An arginine stands on one of the target's strands, with a run of valines on one side and a tyrosine and glutamates on the other, so that greasy and charged surfaces meet. The target is the cupin domain-containing protein from Actinomycetes annotated as an (S)-ureidoglycine aminohydrolase, and the binder is an 88-residue helical miniprotein.

Target: MVDHELALPQTMPLEPLPADQVLQGSPLAGTVPLTTVADTEVGVWEMTPGVCTDVETDEVFVVLSGSATVQFEDGTAVELGPGSVVRLYEGEHTTWTVRETLRKIYLA

Starting binder: SARRRAMLLLRNEEIERIIEQAEEQAPELDPEEYELMKSLIRDAFPGLSDEDVRELAAILLVFARDELGEAKRRRKAEREAAKKKESS

Predicted starting complex, target first:
Amino acid sequence: MVDHELALPQTMPLEPLPADQVLQGSPLAGTVPLTTVADTEVGVWEMTPGVCTDVETDEVFVVLSGSATVQFEDGTAVELGPGSVVRLYEGEHTTWTVRETLRKIYLA
Amino acid sequence: SARRRAMLLLRNEEIERIIEQAEEQAPELDPEEYELMKSLIRDAFPGLSDEDVRELAAILLVFARDELGEAKRRRKAEREAAKKKESS
């Protein structure tokens, strides 16, 4: 199947987050890689409601849908909704509070 | 424009710089990569105008090429500087 256009997945294969990353709830998350541009991976990431922690890599993302807050080690918190564009730096420790299933396009 | 429509929560000042670079560099982007990014943005945000699709796609592509590429080069330089101190 050859297709010169790229389309976002309709559904995501989601799995429970590792227990040691979960602070509240039973969030599921998953990643679907789509392509590579400028030597970076472009893909879709989704997380269902819950609270988790993560250690980041260099990334930029745009939120497609959902509602969440990401908190950084310095106490800064960013509210996320459709159209939000955020840069994440390698090594940052983050806390994600997802209120409505969050879906984003990432480049990393 | 995509910049005015998107809720840009500037976690740092570098995002504003990247947005300005993307507007200037759009004609120089790889056409195949640019079409792929536009296709993704159009699918993700079907209500955006063609101009907004072009702008957001350019922002993301320039971000990947320049900001992420520069970050990788900077981290490599830091590792090499650390090696030089260890060996001297």

That arginine is the target's R87. Every structure and outcome here is computed, and no affinity has been measured. Each candidate mutates the working design, the best binder so far, and is judged against it.

## A64→V

In terms of predicted binding, A64→V is a large step backward from the starting design. The binder's A64, on helix 4, rests against target T40. With valine, the complex cannot be modelled reliably, so there are no new contacts to read. Perhaps a branched side chain does not fit.

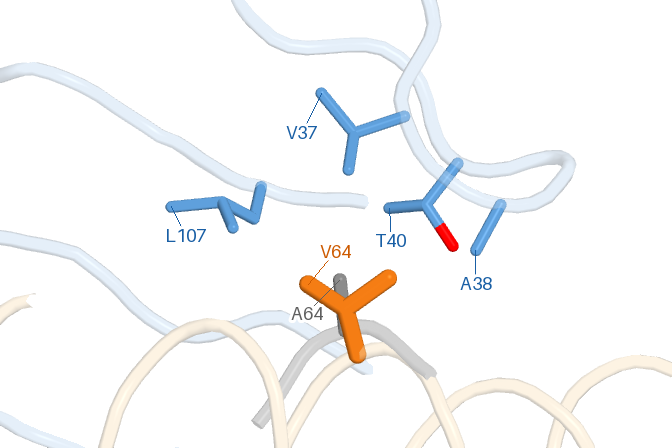
A64→V near target V37, A38, T40 and L107, with the old side chain gray, the new one orange and the target's residues blue. Dashes in these pictures mark polar contacts in a single prediction; some don't hold up in repeat predictions, and the text doesn't count them.

## F63→L

The predicted affinity of the F63→L variant comes out ahead. On helix 4, the binder's phenylalanine lies against target V60 and R87, whereas leucine keeps only V60. Nearby, binder L68 also reaches V60, although hydrogen bonds to target Y89 and L6 disappear elsewhere. The smaller hydrophobe may let the helix settle more comfortably. L63 joins the working design.

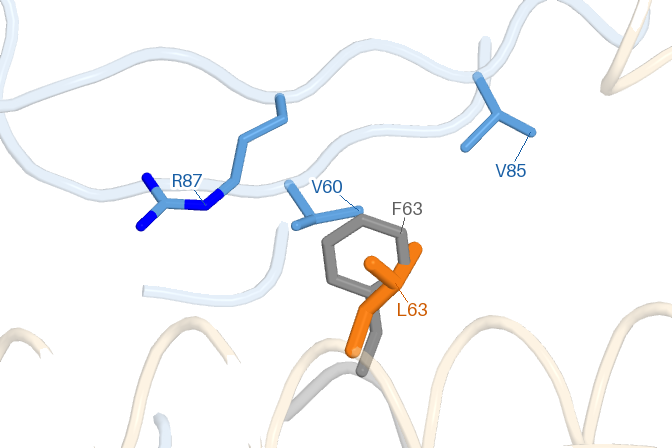
F63→L with target V60, V85 and R87.

## D43→Q

The calculations indicate that D43→Q favors complex formation. The binder's aspartate, on helix 3, touches target L8 and hydrogen-bonds to its backbone. Glutamine keeps both interactions, adds a hydrogen bond to the backbone of target L6 and lies against A7. A longer, neutral amide can both donate and accept hydrogen bonds, which probably suits this N-terminal loop. Q43 is carried forward.

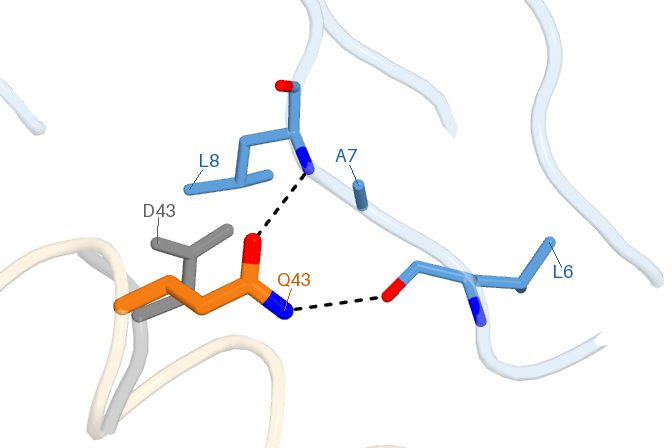
D43→Q beside target L6, A7 and L8.

## M37→W

For predicted binding, M37→W is a major setback. The binder's methionine, on helix 3, only grazes target V42. Tryptophan finds target V60, V62 and V85, but the binder shifts, and its R11 loses target F72, V78 and a hydrogen bond to the R87 backbone. The bulky ring seems to gain its contacts at the expense of the wider fit.

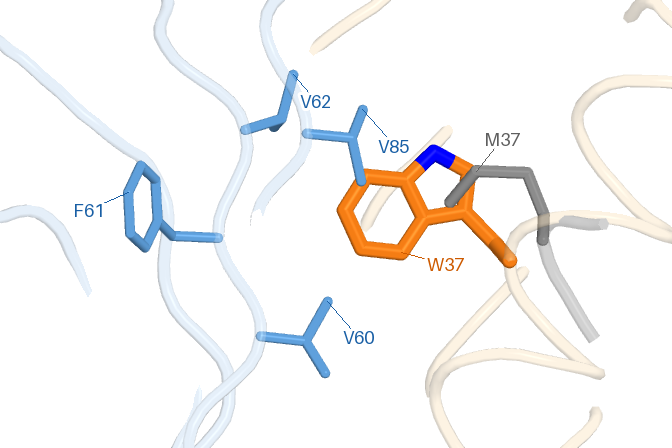
M37→W with target V60, F61, V62 and V85, the old binder laid onto the new pose.

## A64→H

The modelled affinity of A64→H falls far behind the working design. By now the binder's alanine just brushes target A38, T40 and L107. Histidine, like valine, yields no trustworthy placement. Together they suggest that this lightly engaged position has little spare room.

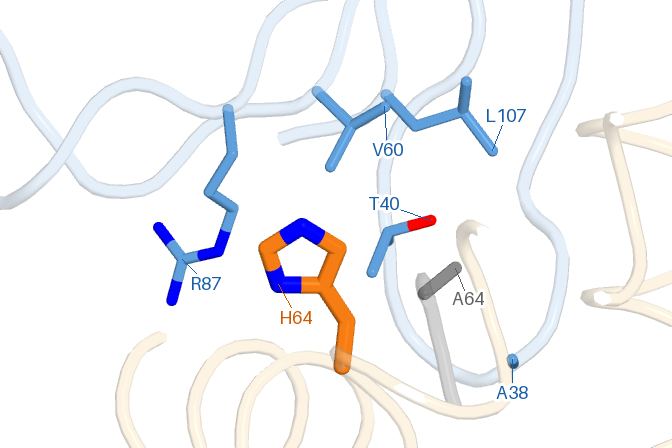
A64→H laid onto the earlier design's pose, with target A38, T40, V60, R87 and L107.

## E33→R

E33→R is calculated to disfavor complex formation. The binder's glutamate, on helix 3, lies along target V37 and hydrogen-bonds to the A38 backbone. Arginine ends up against target V85 in a different pose. Its side chain cannot accept a hydrogen bond as a carboxylate does, which may release this end of the helix.

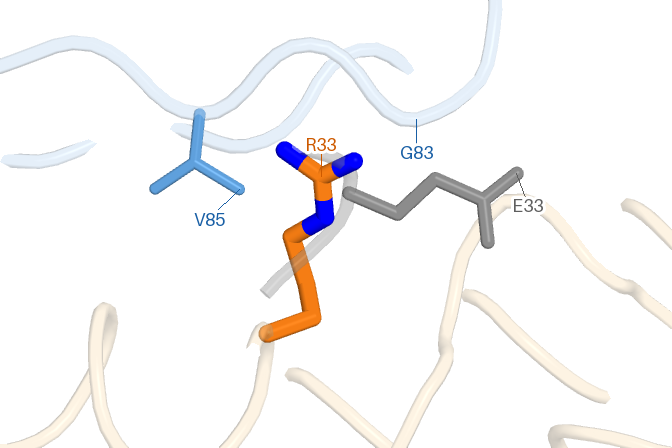
E33→R with target G83 and V85, the old binder laid onto the new pose.

## L9→T

In predicted binding, L9→T is neither a gain nor a loss. The leucine, in the loop after the binder's first helix, covers target G83, S84 and V85. Threonine touches target V78 instead, while binder M7 picks up G83. The backbone hydrogen bond from position 9 to target V85 survives, which may explain the tolerance. The working design keeps leucine.

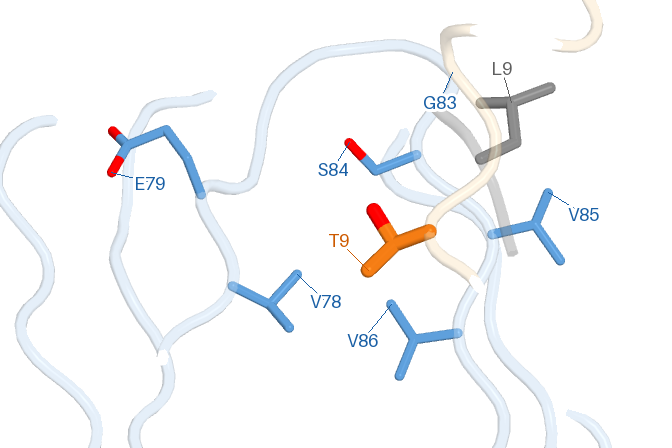
L9→T beside target V78, E79 and G83 through V86.

## L8→F, L9→H and S39→R

With L8→F, L9→H and S39→R together, the predicted affinity pulls ahead. In the binder's loop, L8 has no consistent partner, whereas F8 settles on target V85. H9 keeps the backbone bond to V85, lies against target V78 and S84, and hydrogen-bonds to the E79 backbone. On helix 3, S39 skims target L6, and R39 likewise only skims E5 and L6.

Binder M7 also gains a backbone bond to target V85, and binder L10 reaches R87. Closer pairing along this strand is a plausible explanation, but no single mutation can take the credit. All three enter the working design.

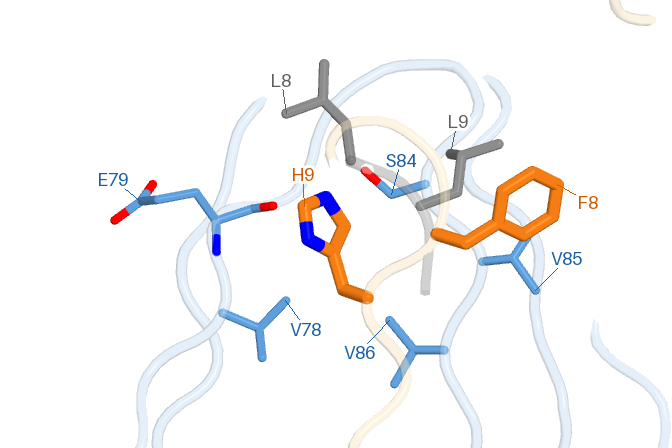
L8→F and L9→H with target V78, E79, S84, V85 and V86, the old binder laid onto the new pose.

## E33→D, M37→L and S87→G

The combination E33→D, M37→L and S87→G is computed to be about neutral toward complex formation. On the binder's helix 3, aspartate reproduces the glutamate's contacts with target V37 and A38. Leucine keeps the V37 contact that methionine now makes and adds target L107. Binder position 87, at the end of helix 4, makes no lasting contact either way. Binder M7 and L10 lose some grip, so gains and losses may cancel. None of these mutations is kept.

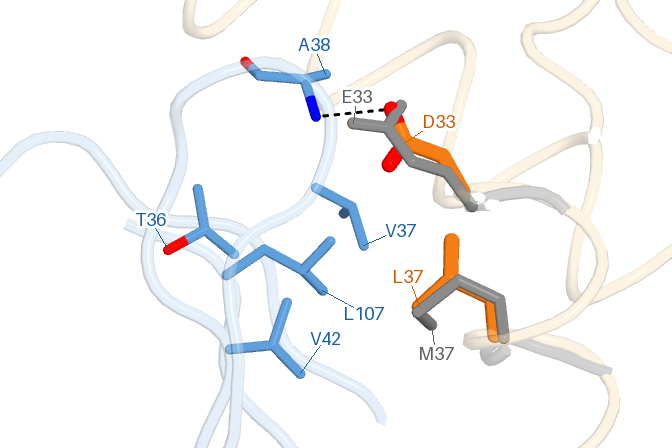
E33→D and M37→L with target T36, V37, A38, V42 and L107.

## L68→K

In terms of predicted binding, L68→K is a long step backward. The binder's leucine, on helix 4, nestles among target T40, D58, E59, V60, R87 and L107. Lysine retains only T40 and hydrogen-bonds to the target's D39 backbone. Despite the acids nearby, this hollow appears to need a hydrophobic filling.

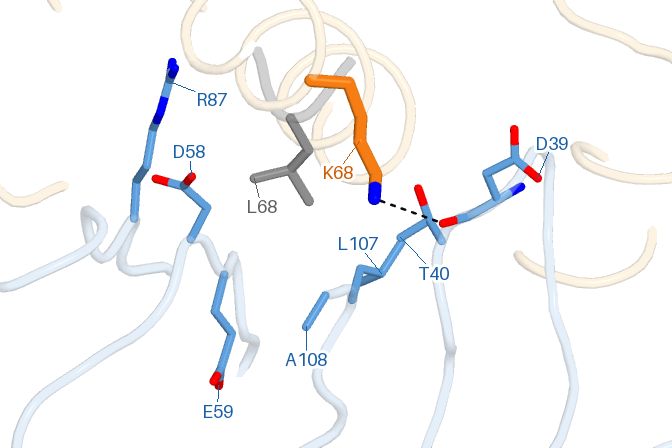
L68→K among target D39, T40, D58, E59, R87, L107 and A108.

## R11→S

The computed affinity of R11→S comes out far behind. From the binder's loop, arginine lies against target F72 and Y89 and forms a salt bridge with E92. Serine holds none of these, and binder M7 loses its backbone bond to target V85. Both the arginine's reach and its charge probably help anchor the loop.

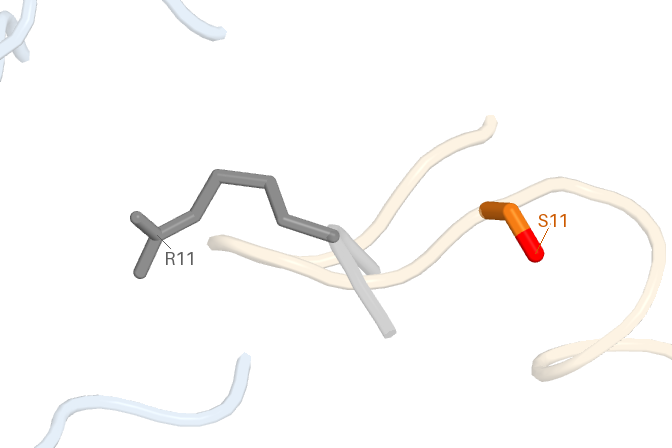
R11→S, the old binder laid onto the new pose, with no target residue close enough to draw.

## R75→L

The calculations indicate that R75→L strongly disfavors the complex. Farther along helix 4, the binder's arginine forms salt bridges with target D58 and E90. Leucine finds no stable partner, and the binder adopts another pose, suggesting that these charge pairs help orient it.

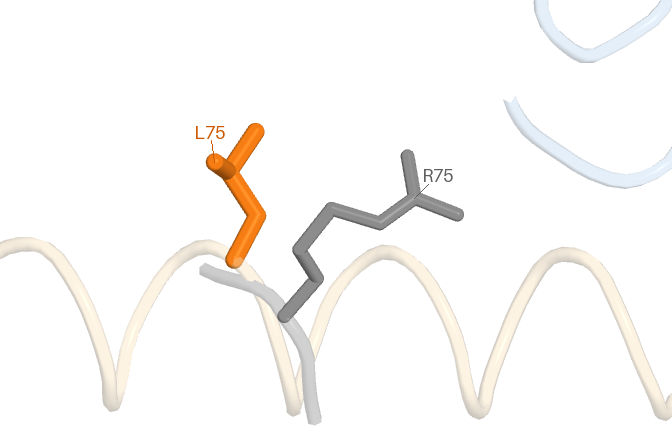
R75→L, the old binder laid onto the new pose, with no target residue near enough to show.

## R75→D

For predicted binding, R75→D is a step down from the working design. Aspartate gives up the arginine's salt bridges and puts a negative charge near target D58. Both replacements at this position point to a need for positive charge, though the contacts do not explain why aspartate costs less than leucine.

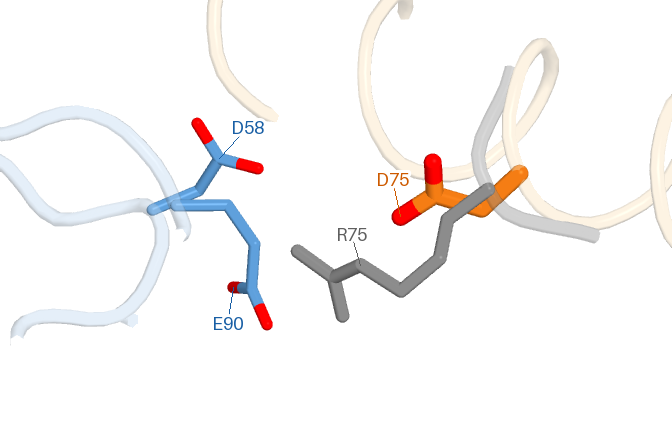
R75→D facing target D58 and E90.

## L63→E

The L63→E variant trails far behind in predicted affinity. Glutamate keeps the leucine's contact with target V60 and adds a salt bridge to R87, but binder M7 and H9 both lose their backbone bonds to target V85. The new ion pair presumably cannot repay that loss and the cost of placing a carboxylate against valine.

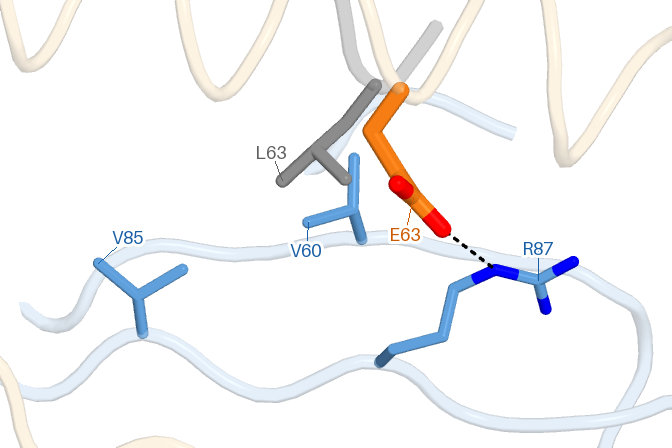
L63→E with target V60, V85 and R87.

## L56→V

L56→V is calculated to disfavor complex formation. The binder's leucine, on helix 4, makes only glancing contact with target V85, and valine makes none that persists. Binder M7, H9 and L10 also lose contacts. The leucine may support that segment indirectly, and valine is less suited to a helix.

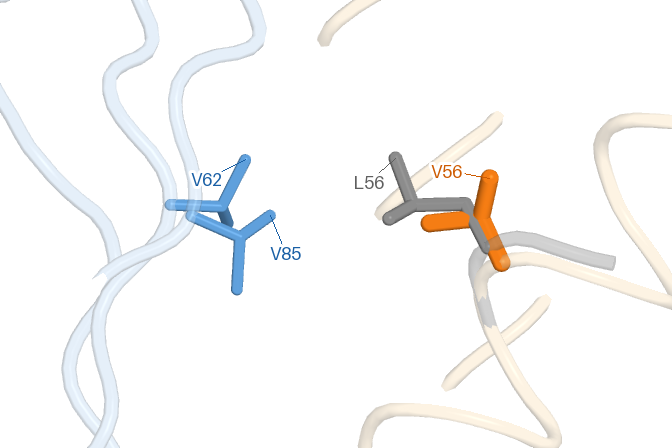
L56→V near target V62 and V85.

## F8→Y, R39→Q and L68→N

Together, F8→Y, R39→Q and L68→N are a large step backward in predicted binding. In the binder's loop, tyrosine loses the phenylalanine's contact with target V85. On helix 3, Q39 brushes target H4 and L6, as marginal as the arginine it replaces. N68 gives up all the leucine's packing around target V60 and L107. The earlier lysine result makes position 68 a likely contributor, but these effects cannot be separated.

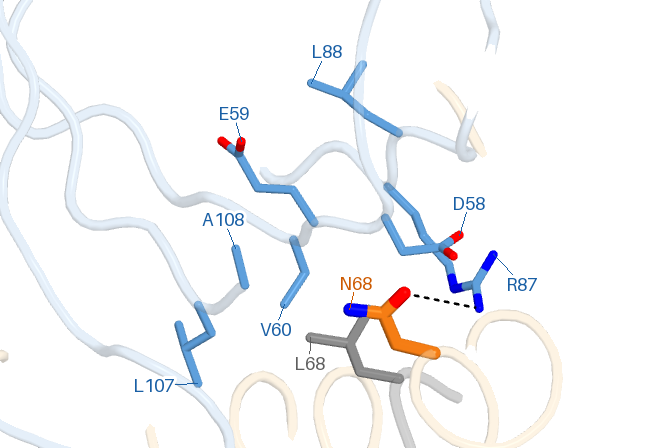
L68→N with target D58, E59, V60, R87, L88, L107 and A108.

## What this target wants

The best design carries L8→F, L9→H, S39→R, D43→Q and F63→L. It is predicted to bind far better than the start, with a confidently modelled interface.

Final binder: SARRRAMFHLRNEEIERIIEQAEEQAPELDPEEYELMKRLIRQAFPGLSDEDVRELAAILLVLARDELGEAKRRRKAEREAAKKKESS

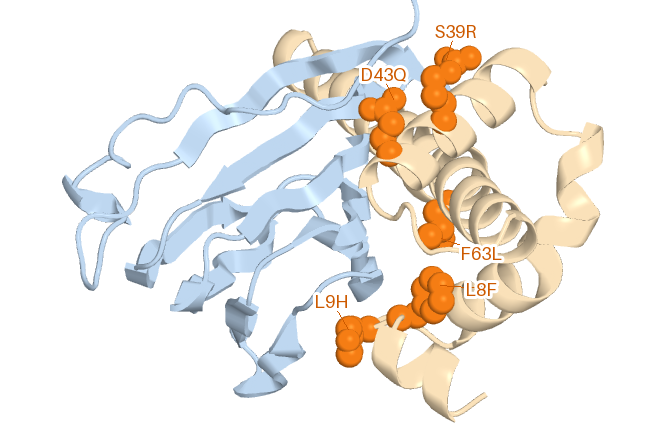
The final complex, target pale blue and binder pale orange, with side chains that differ from the start as orange spheres.

The predictions favor a binder that pairs its backbone with target V85 through positions 7 and 9. The side chain at 9 can vary, and F8 and H9 are supported only as part of a combined change. Binder R11 supplies a long, positive side chain for target F72, Y89 and E92.

On helix 3, they favor glutamine at 43 for the backbone of the target's N-terminal loop, an acid at 33 for the A38 backbone, and a medium-sized hydrophobe at 37. Binder L40, A44, F45, L60 and L61 provide further nonpolar packing, though no candidate tests them.

On helix 4, they favor leucines at 63 and 68 against target V60, leucine at 56, a small residue at 64, and arginine at 75 for target D58 and E90. They argue against extra bulk at 37 or 64, charge at 63 or 68, reversing the charge at 33, and removing either R11 or R75.